The target was an AAA+ ATPase domain-containing protein.

Target sequence: MLTEETITKLNELRLYQMAEVFRKFQVDANSSALSFEERLGIMVDQEWSVRKSKKLSRLCKSAGYVFPHACIEDIRYDSTRRLDKTMIAKLSACTFIQKADNVIILGATGTGKSYLSCAIGIAANRNFYTVKYIRLPDLFSDLAVARAEGTYKQVIREFQSVRLLILDEWLLFPLTATEARDVMEIVEARYDRGSTVFCSQFQVEGWYEKIGEATFADAICDRIVHNAYTIVLEGESMRKILGVKK

Starting minibinder sequence: MDIFEQLREGIDEAERSDDRDEKIYFLELALPRLRRAAKQEGDEERFQPLIERAERMLAEAKQ

Predicted complex (target, then binder):
Amino acid sequence: MLTEETITKLNELRLYQMAEVFRKFQVDANSSALSFEERLGIMVDQEWSVRKSKKLSRLCKSAGYVFPHACIEDIRYDSTRRLDKTMIAKLSACTFIQKADNVIILGATGTGKSYLSCAIGIAANRNFYTVKYIRLPDLFSDLAVARAEGTYKQVIREFQSVRLLILDEWLLFPLTATEARDVMEIVEARYDRGSTVFCSQFQVEGWYEKIGEATFADAICDRIVHNAYTIVLEGESMRKILGVKK
Amino acid sequence: MDIFEQLREGIDEAERSDDRDEKIYFLELALPRLRRAAKQEGDEERFQPLIERAERMLAEAKQ
């Protein structure tokens, strides 16, 4: 009688795992060998563990990764890729997020920029940082829809407030004046407050032409580059990378 | 270089690509951007041939 009342109250308090474990203790003759302290510990540990697992799952799902199973430990460090293992390990520790430093990942399509950025993001989620992954063209589409629906401030706030923002396909297309303003609003709000990963086919010198507005180009690039780690992924000809410098 | 010329150069580069999946990936991102540019610049007649070219390229890559 009192046992069923306790289980009912645990469920009403949304302590579902504690309730389930408590019920199992009542029907398991071997559980009588455990002290009250041990049984309470098991109940609390189960509830705590499930809640942490659910939180991690929500953070990863909310991020919207193109590679939701990306893993730092699966990154290959062979001579053809010239990846800096020490740099990758440093980034996976997420100290750059604590400092609000940025990361620039340079490389052609197909060199693994998106995978690496997702792996870094998932490492951040494992440290319970909020992350948002989006391709820059899709971000502008979302903001255009948000303007039409009257939700612009809500939507841009999401990109401004996450602890780690991953902008894939950074400056794949030249920006309109509206898009340059939107990027400036995001970069300015995040300066010294949040970290951003930029996955780019173009070196920073090529970014000025894509942004177009000289005032915005200087301001945006200065805020990004000043405290940024740069990773170069091999697999594209230097001609394509250098061609951005025209 | 103005927005139209920059977008046209991107389409030119995509046309030269030998990678079918890369071409499809690029063009699917490029078409919404081209349509926005046509609307924002108020010059849909200038952009329409480029949009139609990109649409043909995407259709051919998907077949």

Every structure and outcome described here came from a model's prediction, not from an experiment.

Once R33M and R46K were in the sequence, predicted affinity was far lower, and the starting design remained the baseline. Arg33, on the binder's second helix, had rested against target Phe173, hydrogen-bonded to the Pro174 backbone and formed a salt bridge with Glu179. Methionine can pack but cannot supply either polar interaction, and the mutant could not be placed reliably. Binder Arg46, on the third helix, had made no steady contact, so R33M was the likelier cause, although neither substitution was tested alone.

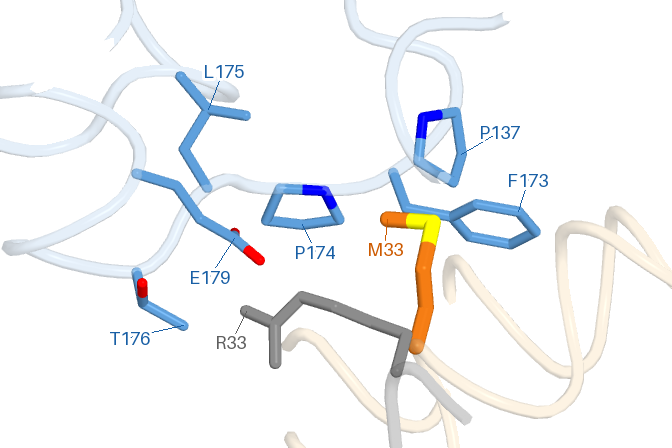
R33M is shown near target Phe173, Pro174 and Glu179, with the old side chain gray, the new one orange and target residues blue. The close-ups each come from a single predicted structure, whose polar contacts are dashed; the text goes by what most predictions agree on, which may be fewer bonds.

The mutant carrying F26V and R33K was flagged for a large drop in predicted affinity. Binder Phe26, on the second helix, had lain against target Leu172 and Phe173, a hydrophobic surface that the smaller valine would cover less well. Lysine preserved the positive charge at position 33, which cast more suspicion on the lost ring, but there was no dependable bound structure to confirm this.

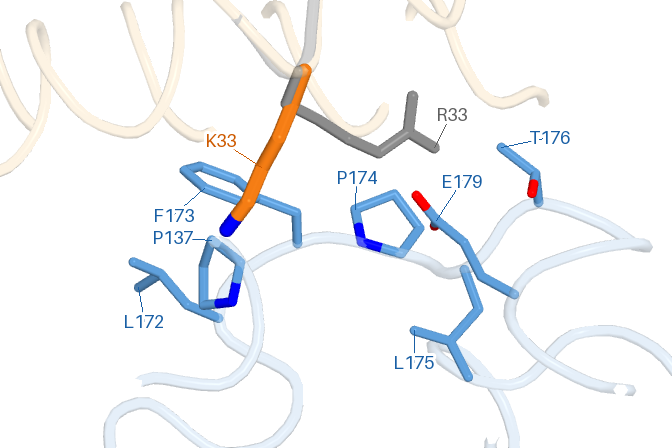
R33K is overlaid on the baseline pose near target Phe173, Pro174 and Glu179.

When Q6V and A30F were applied, binding was expected to weaken greatly. Gln6, on the binder's first helix, had touched target Pro174, while Ala30, on its second, had sat against target Phe173. An alanine in contact often marks a spot with little spare room, so phenylalanine may have crowded the interface. Valine may also have fallen short of the proline. How the mutant would dock was unresolved.

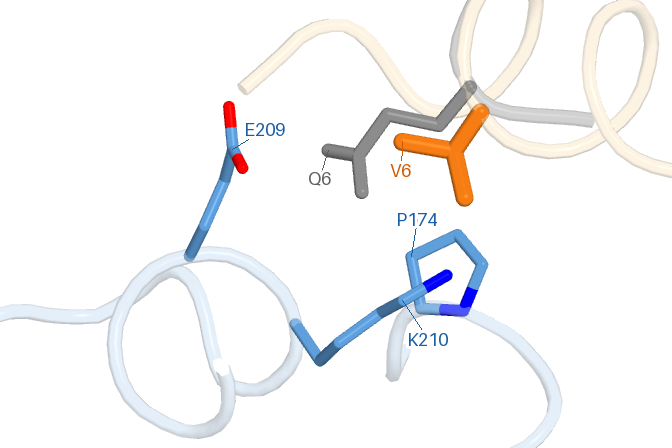
Q6V is overlaid on the baseline pose near target Pro174, Glu209 and Lys210.

In this binder, R33I and R36L reduced predicted binding. The two arginines, about a helical turn apart, had both paired with target Glu179, and Arg36 had also hydrogen-bonded to target Ser141. Hydrophobic replacements would leave that glutamate without either positive partner, a plausible reason why no convincing complex emerged.

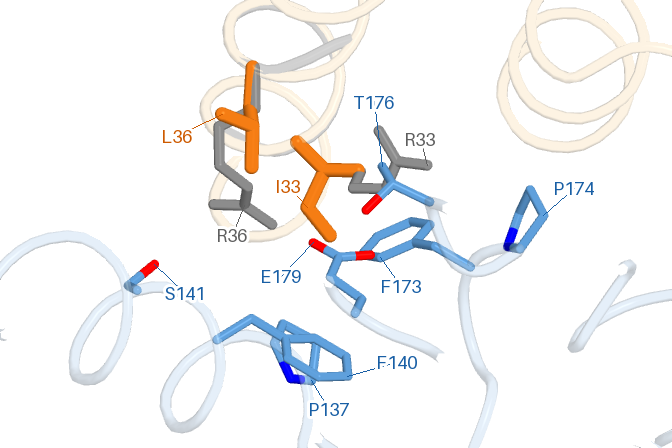
R33I and R36L are overlaid on the baseline pose near target Ser141, Phe173 and Glu179.

Evaluated with L29E and A30I, the binder was predicted to bind far more weakly than the baseline. Its Leu29, in the middle of the second helix, had nestled among target Arg135, Pro137 and Phe173. Glutamate might seem a good match for that arginine, but it would also bring a charge against two nonpolar rings, while isoleucine added bulk at binder position 30. Either could account for the mutant's lack of a well-defined fit.

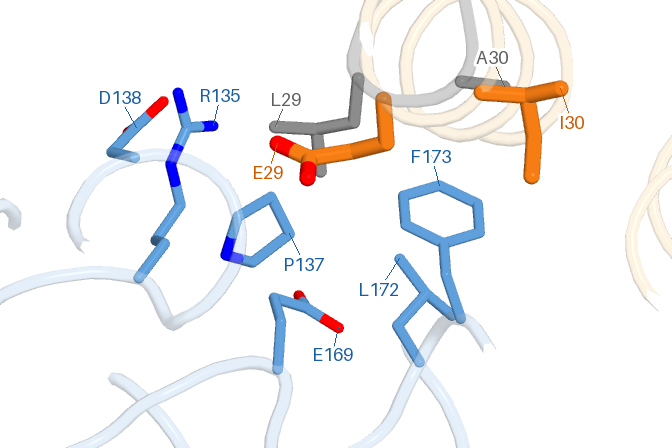
L29E and A30I are overlaid on the baseline pose near target Arg135, Pro137 and Phe173.

The effect of Q6A and A54L was to lower computed affinity. Alanine removed most of the binder side chain that had met target Pro174. Binder Ala54, on the third helix, had no lasting contact with the target, so any effect of leucine there was probably indirect, perhaps through the packing of the helices. With the mutant's placement uncertain, these possibilities could not be separated.

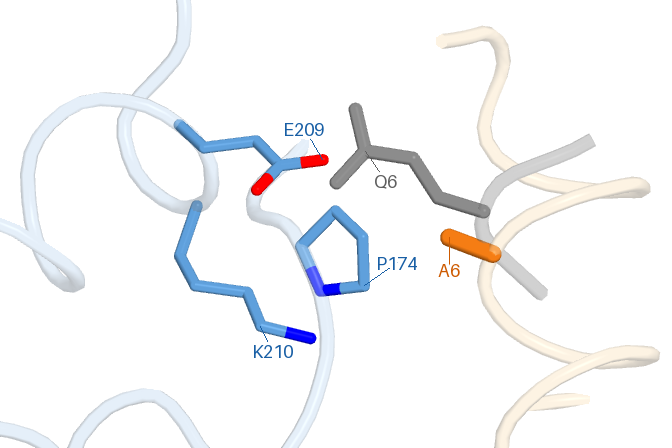
Q6A is shown with target Pro174, Glu209 and Lys210.

With Y25D and R33M in the sequence, modelled affinity was much lower. Tyr25, on the binder's second helix, had leaned on target Glu169 and hydrogen-bonded to it. Aspartate would exchange that hydrogen-bond donor for a negative charge facing another negative charge. Methionine again removed the polar end of binder residue 33, and no trustworthy arrangement was found for the two proteins.

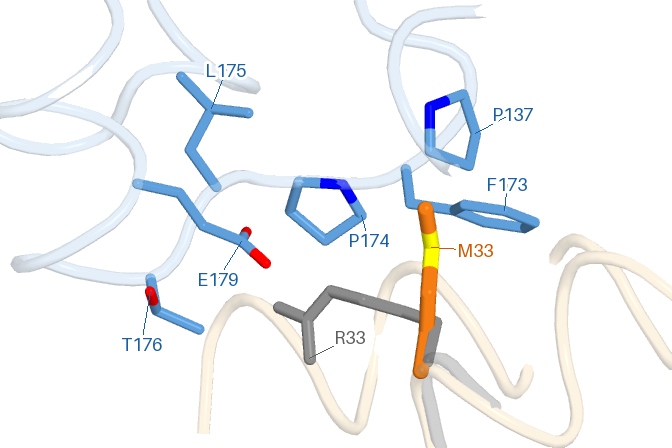
R33M is overlaid on the baseline pose near target Phe173, Pro174 and Glu179.

For the mutant with F26M and L29M, the affinity prediction pointed steeply down. Both binder positions had pressed against target Phe173, and both stayed hydrophobic, yet the complex lost its defined geometry. Methionine is more flexible than leucine and lacks the flat face of phenylalanine, suggesting that this patch depended on shape as well as hydrophobicity.

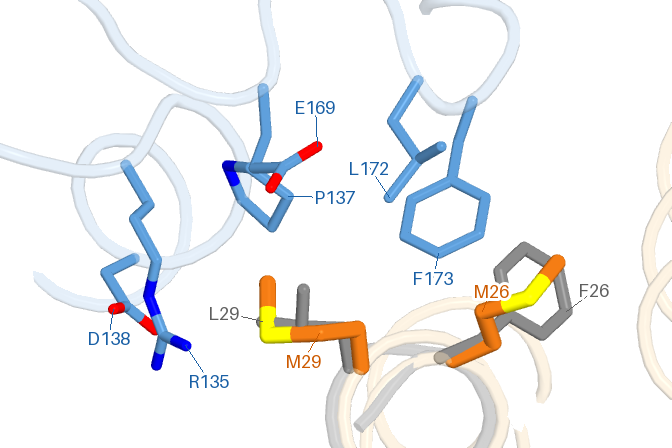
L29M and F26M are overlaid on the baseline pose near target Pro137, Leu172 and Phe173.

Applying Y25E and F26L was predicted to loosen the hold on the target severely. Like aspartate before it, glutamate at binder position 25 would probably repel target Glu169, where tyrosine had offered a hydrogen bond. Leucine at position 26 would present less surface to target Leu172 and Phe173. Both explanations rested on the old contacts, since the new ones could not be assigned.

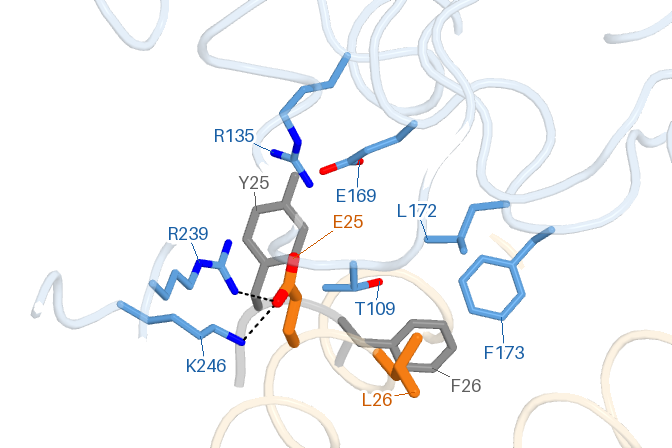
Y25E and F26L are shown with target Glu169, Leu172 and Phe173.

In this binder, F26W and L29F weakened modelled binding and left its orientation on the target in doubt. Both substitutions enlarged side chains that had fitted around target Phe173, so they may have overfilled the space. The setback was milder than with two methionines, but extra aromatic surface did not match the original phenylalanine and leucine.

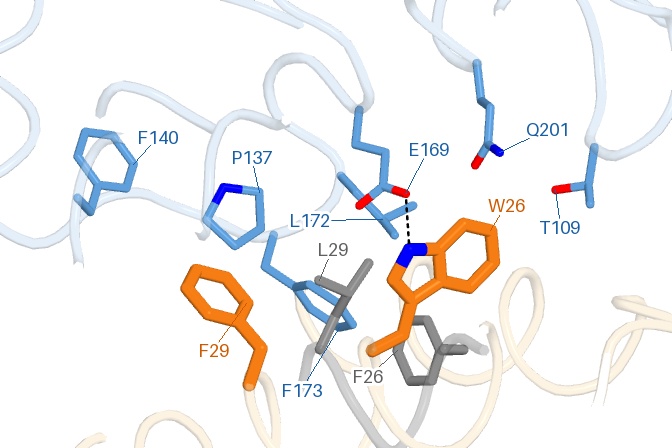
L29F and F26W are shown with target Pro137, Leu172 and Phe173.

A mutant with R33E and R36Q was evaluated next, and its expected binding fell far below the baseline's. Target Glu179, previously met by two binder arginines, would now face a like charge and a neutral amide. No credible docking resulted. The loss exceeded that of the hydrophobic pair at these positions, consistent with repulsion adding to the cost of the missing salt bridges.

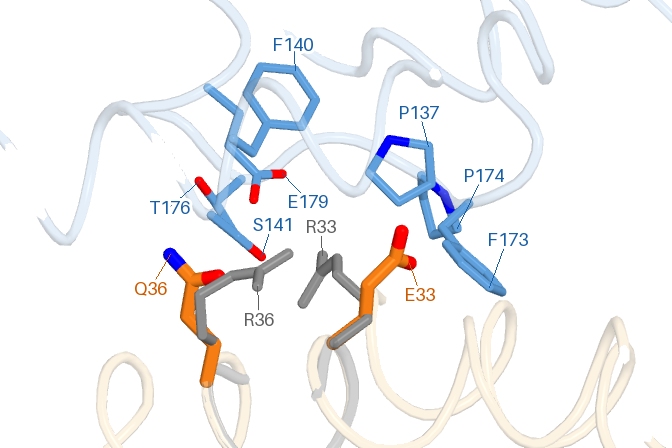
R33E and R36Q are overlaid on the baseline pose near target Ser141, Phe173 and Glu179.

What D18Y and E22H did to the binder was raise its predicted affinity, and both were carried into a new baseline. Binder residue 18, in a loop, made no steady target contact as either aspartate or tyrosine. His22, early in the second helix, touched target Thr109 just as Glu22 had. Elsewhere, binder Ile3 gained a contact with target Thr176. These modest differences did not clearly explain the improvement or show which substitution produced it.

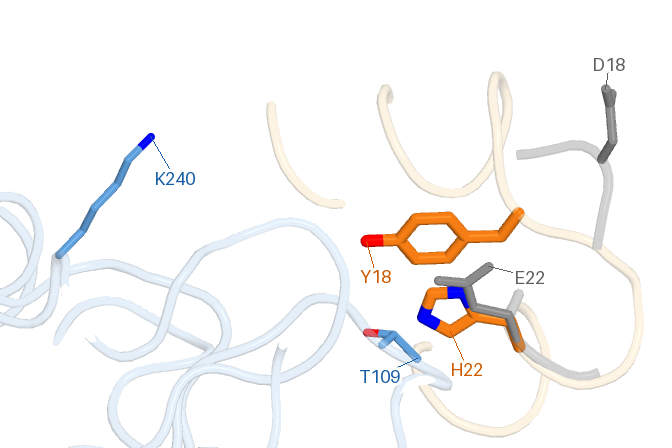
E22H and D18Y are shown with target Thr109 and Lys240.

Once P32Y and R33G were added to that baseline, computed affinity was far lower. Binder Pro32 had only grazed target Ser141, and tyrosine introduced a large ring there. Glycine removed the whole side chain that had engaged target Phe173, Pro174 and Glu179, and it also tends to destabilize helices. Any of these changes might have left the mutant without a settled position on the target.

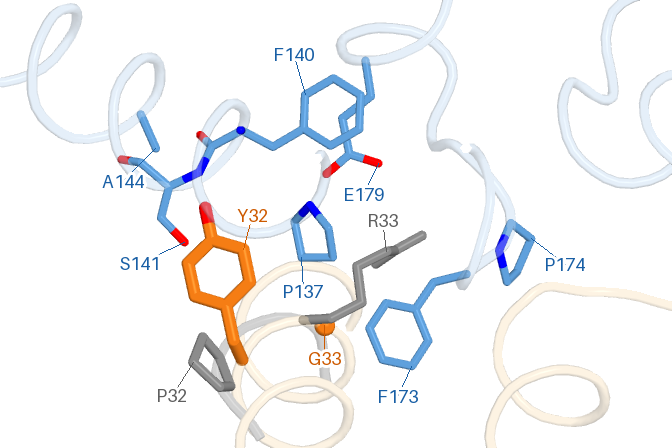
R33G and P32Y are overlaid on the baseline pose near target Ser141, Phe173 and Glu179.

The mutant carrying H22D and R33K was flagged for a large rise in predicted affinity and became the baseline. Where binder His22 had touched target Thr109, Asp22 formed a salt bridge with target Arg239. Binder Lys33 kept arginine's interactions with target Phe173, the Pro174 backbone and Glu179. Packing also improved elsewhere, with binder Ile3, Gln40 and Glu41 meeting target Pro174, Thr178 and Thr176, respectively.

The new charge pair was an attractive explanation, though its contribution was not isolated. Lysine's good fit here also suggested that valine had been the problem when F26V accompanied R33K, albeit in a different background.

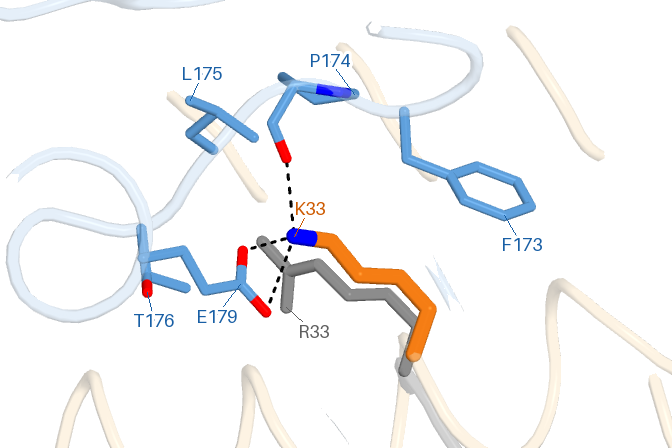
R33K is shown with target Phe173, Pro174 and Glu179.

When K33N and E41S were applied, the association was expected to weaken sharply. Asparagine is neutral and shorter than lysine, so it could not preserve the salt bridge to target Glu179 and might not reach the Pro174 backbone. Serine shortened binder residue 41, which had rested on target Thr176. The prediction offered no reliable complex in which to weigh the two losses.

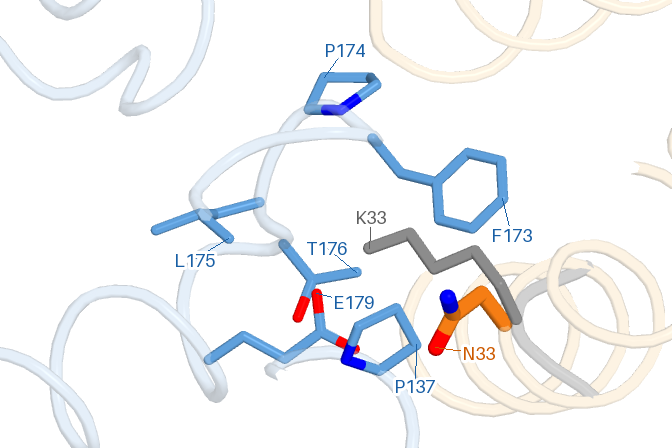
K33N is overlaid on the baseline pose near target Phe173, Pro174 and Glu179.

In this binder, Q40H and E41H greatly reduced predicted binding. At the far end of its second helix, Gln40 had hydrogen-bonded to target Thr176 and lain against both Thr176 and Thr178, with binder Glu41 also touching Thr176. Histidine can form hydrogen bonds, but two rigid rings may have followed this surface less well than the flexible originals. The mutant's binding mode remained unclear.

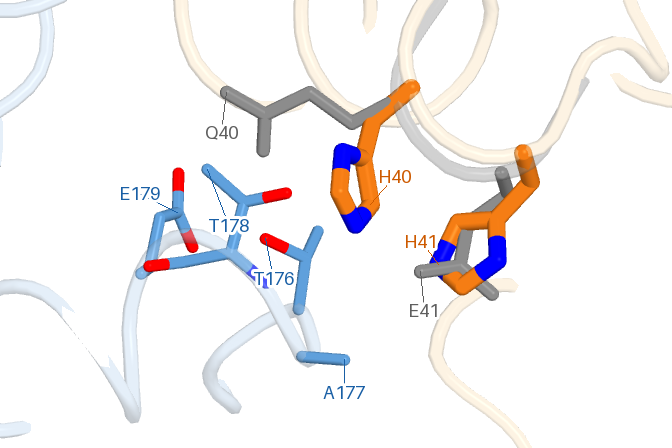
Q40H and E41H are overlaid on the baseline pose near target Thr176 and Thr178.

Evaluated with K33R and R36A, the binder was predicted to bind more weakly than the baseline, which was kept. Binder Arg33 retained the contact with target Phe173 and the salt bridge to Glu179, added packing against Pro137 and Phe140, and hydrogen-bonded to Ser141 instead of the Pro174 backbone. Binder Arg36 had engaged target Phe140, Ser141 and Glu179, whereas alanine only brushed Thr176 and Glu179.

Other contacts shifted too. Binder Gln6 gained packing and a backbone hydrogen bond with target Glu209, binder Gln40 traded packing against target Thr178 for a hydrogen bond, and binder Glu41 lost touch with target Thr176. Arg33 seemed to take over part of Arg36's role, but one positive side chain apparently could not do the work of two.

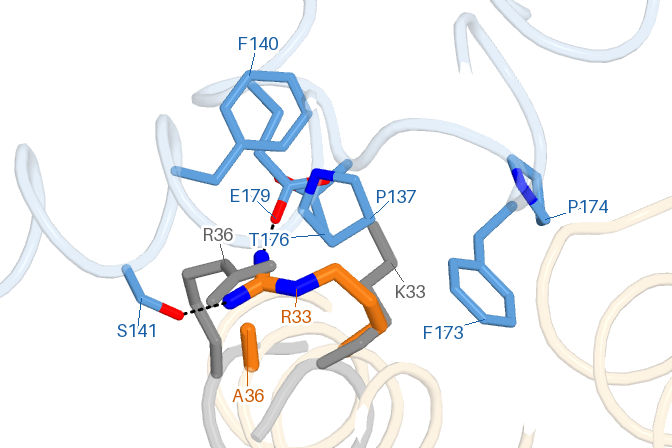
K33R and R36A are shown with target Phe140, Ser141, Phe173 and Glu179.

The best design overall was the one made by adding H22D and R33K to the D18Y, E22H mutant. It differed from the start by D18Y, E22D and R33K, had a confidently modelled interface, and was predicted to bind far better than the starting design.

Final sequence: MDIFEQLREGIDEAERSYDRDDKIYFLELALPKLRRAAKQEGDEERFQPLIERAERMLAEAKQ

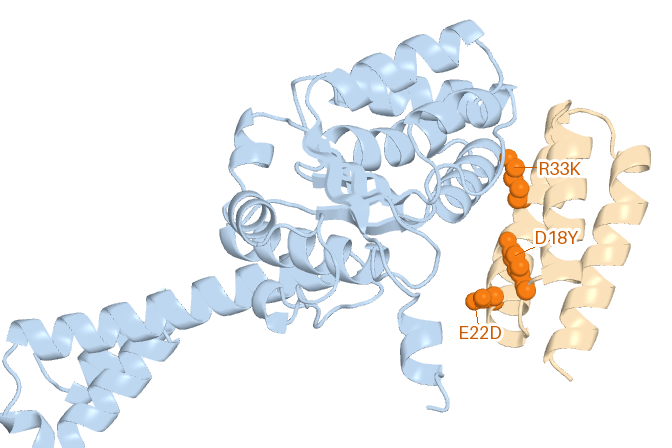
The whole final complex is shown with the target pale blue, the binder pale orange and the side chains from D18Y, E22D and R33K as orange spheres.

The predictions favored a closely fitted hydrophobic center around target Phe173 and Pro174. The binder supplied it with Phe26, Leu29 and the small Ala30 on its second helix, supported by Ile3, Gln6 and Leu7 on its first. Beside this center, they favored two long, positive side chains facing target Glu179: lysine or arginine at binder position 33, and arginine at 36, which also reached target Phe140 and Ser141. Toward the edges, the preferred design paired binder Asp22 with target Arg239, binder Tyr25 with target Glu169, and binder Gln40 and Glu41 with target Thr176. Its Tyr18 had no evident interface role.

Because substitutions always came in pairs, the cautions for individual binder positions remained inferences. The predictions disfavored mutants with acidic residues at 25, 29 or 33, a lost positive charge at 33 or 36, added bulk at 30, shorter side chains at 6, or histidines at 40 and 41. At 26 and 29, they preferred phenylalanine and leucine to every smaller, larger or more flexible hydrophobic replacement tried.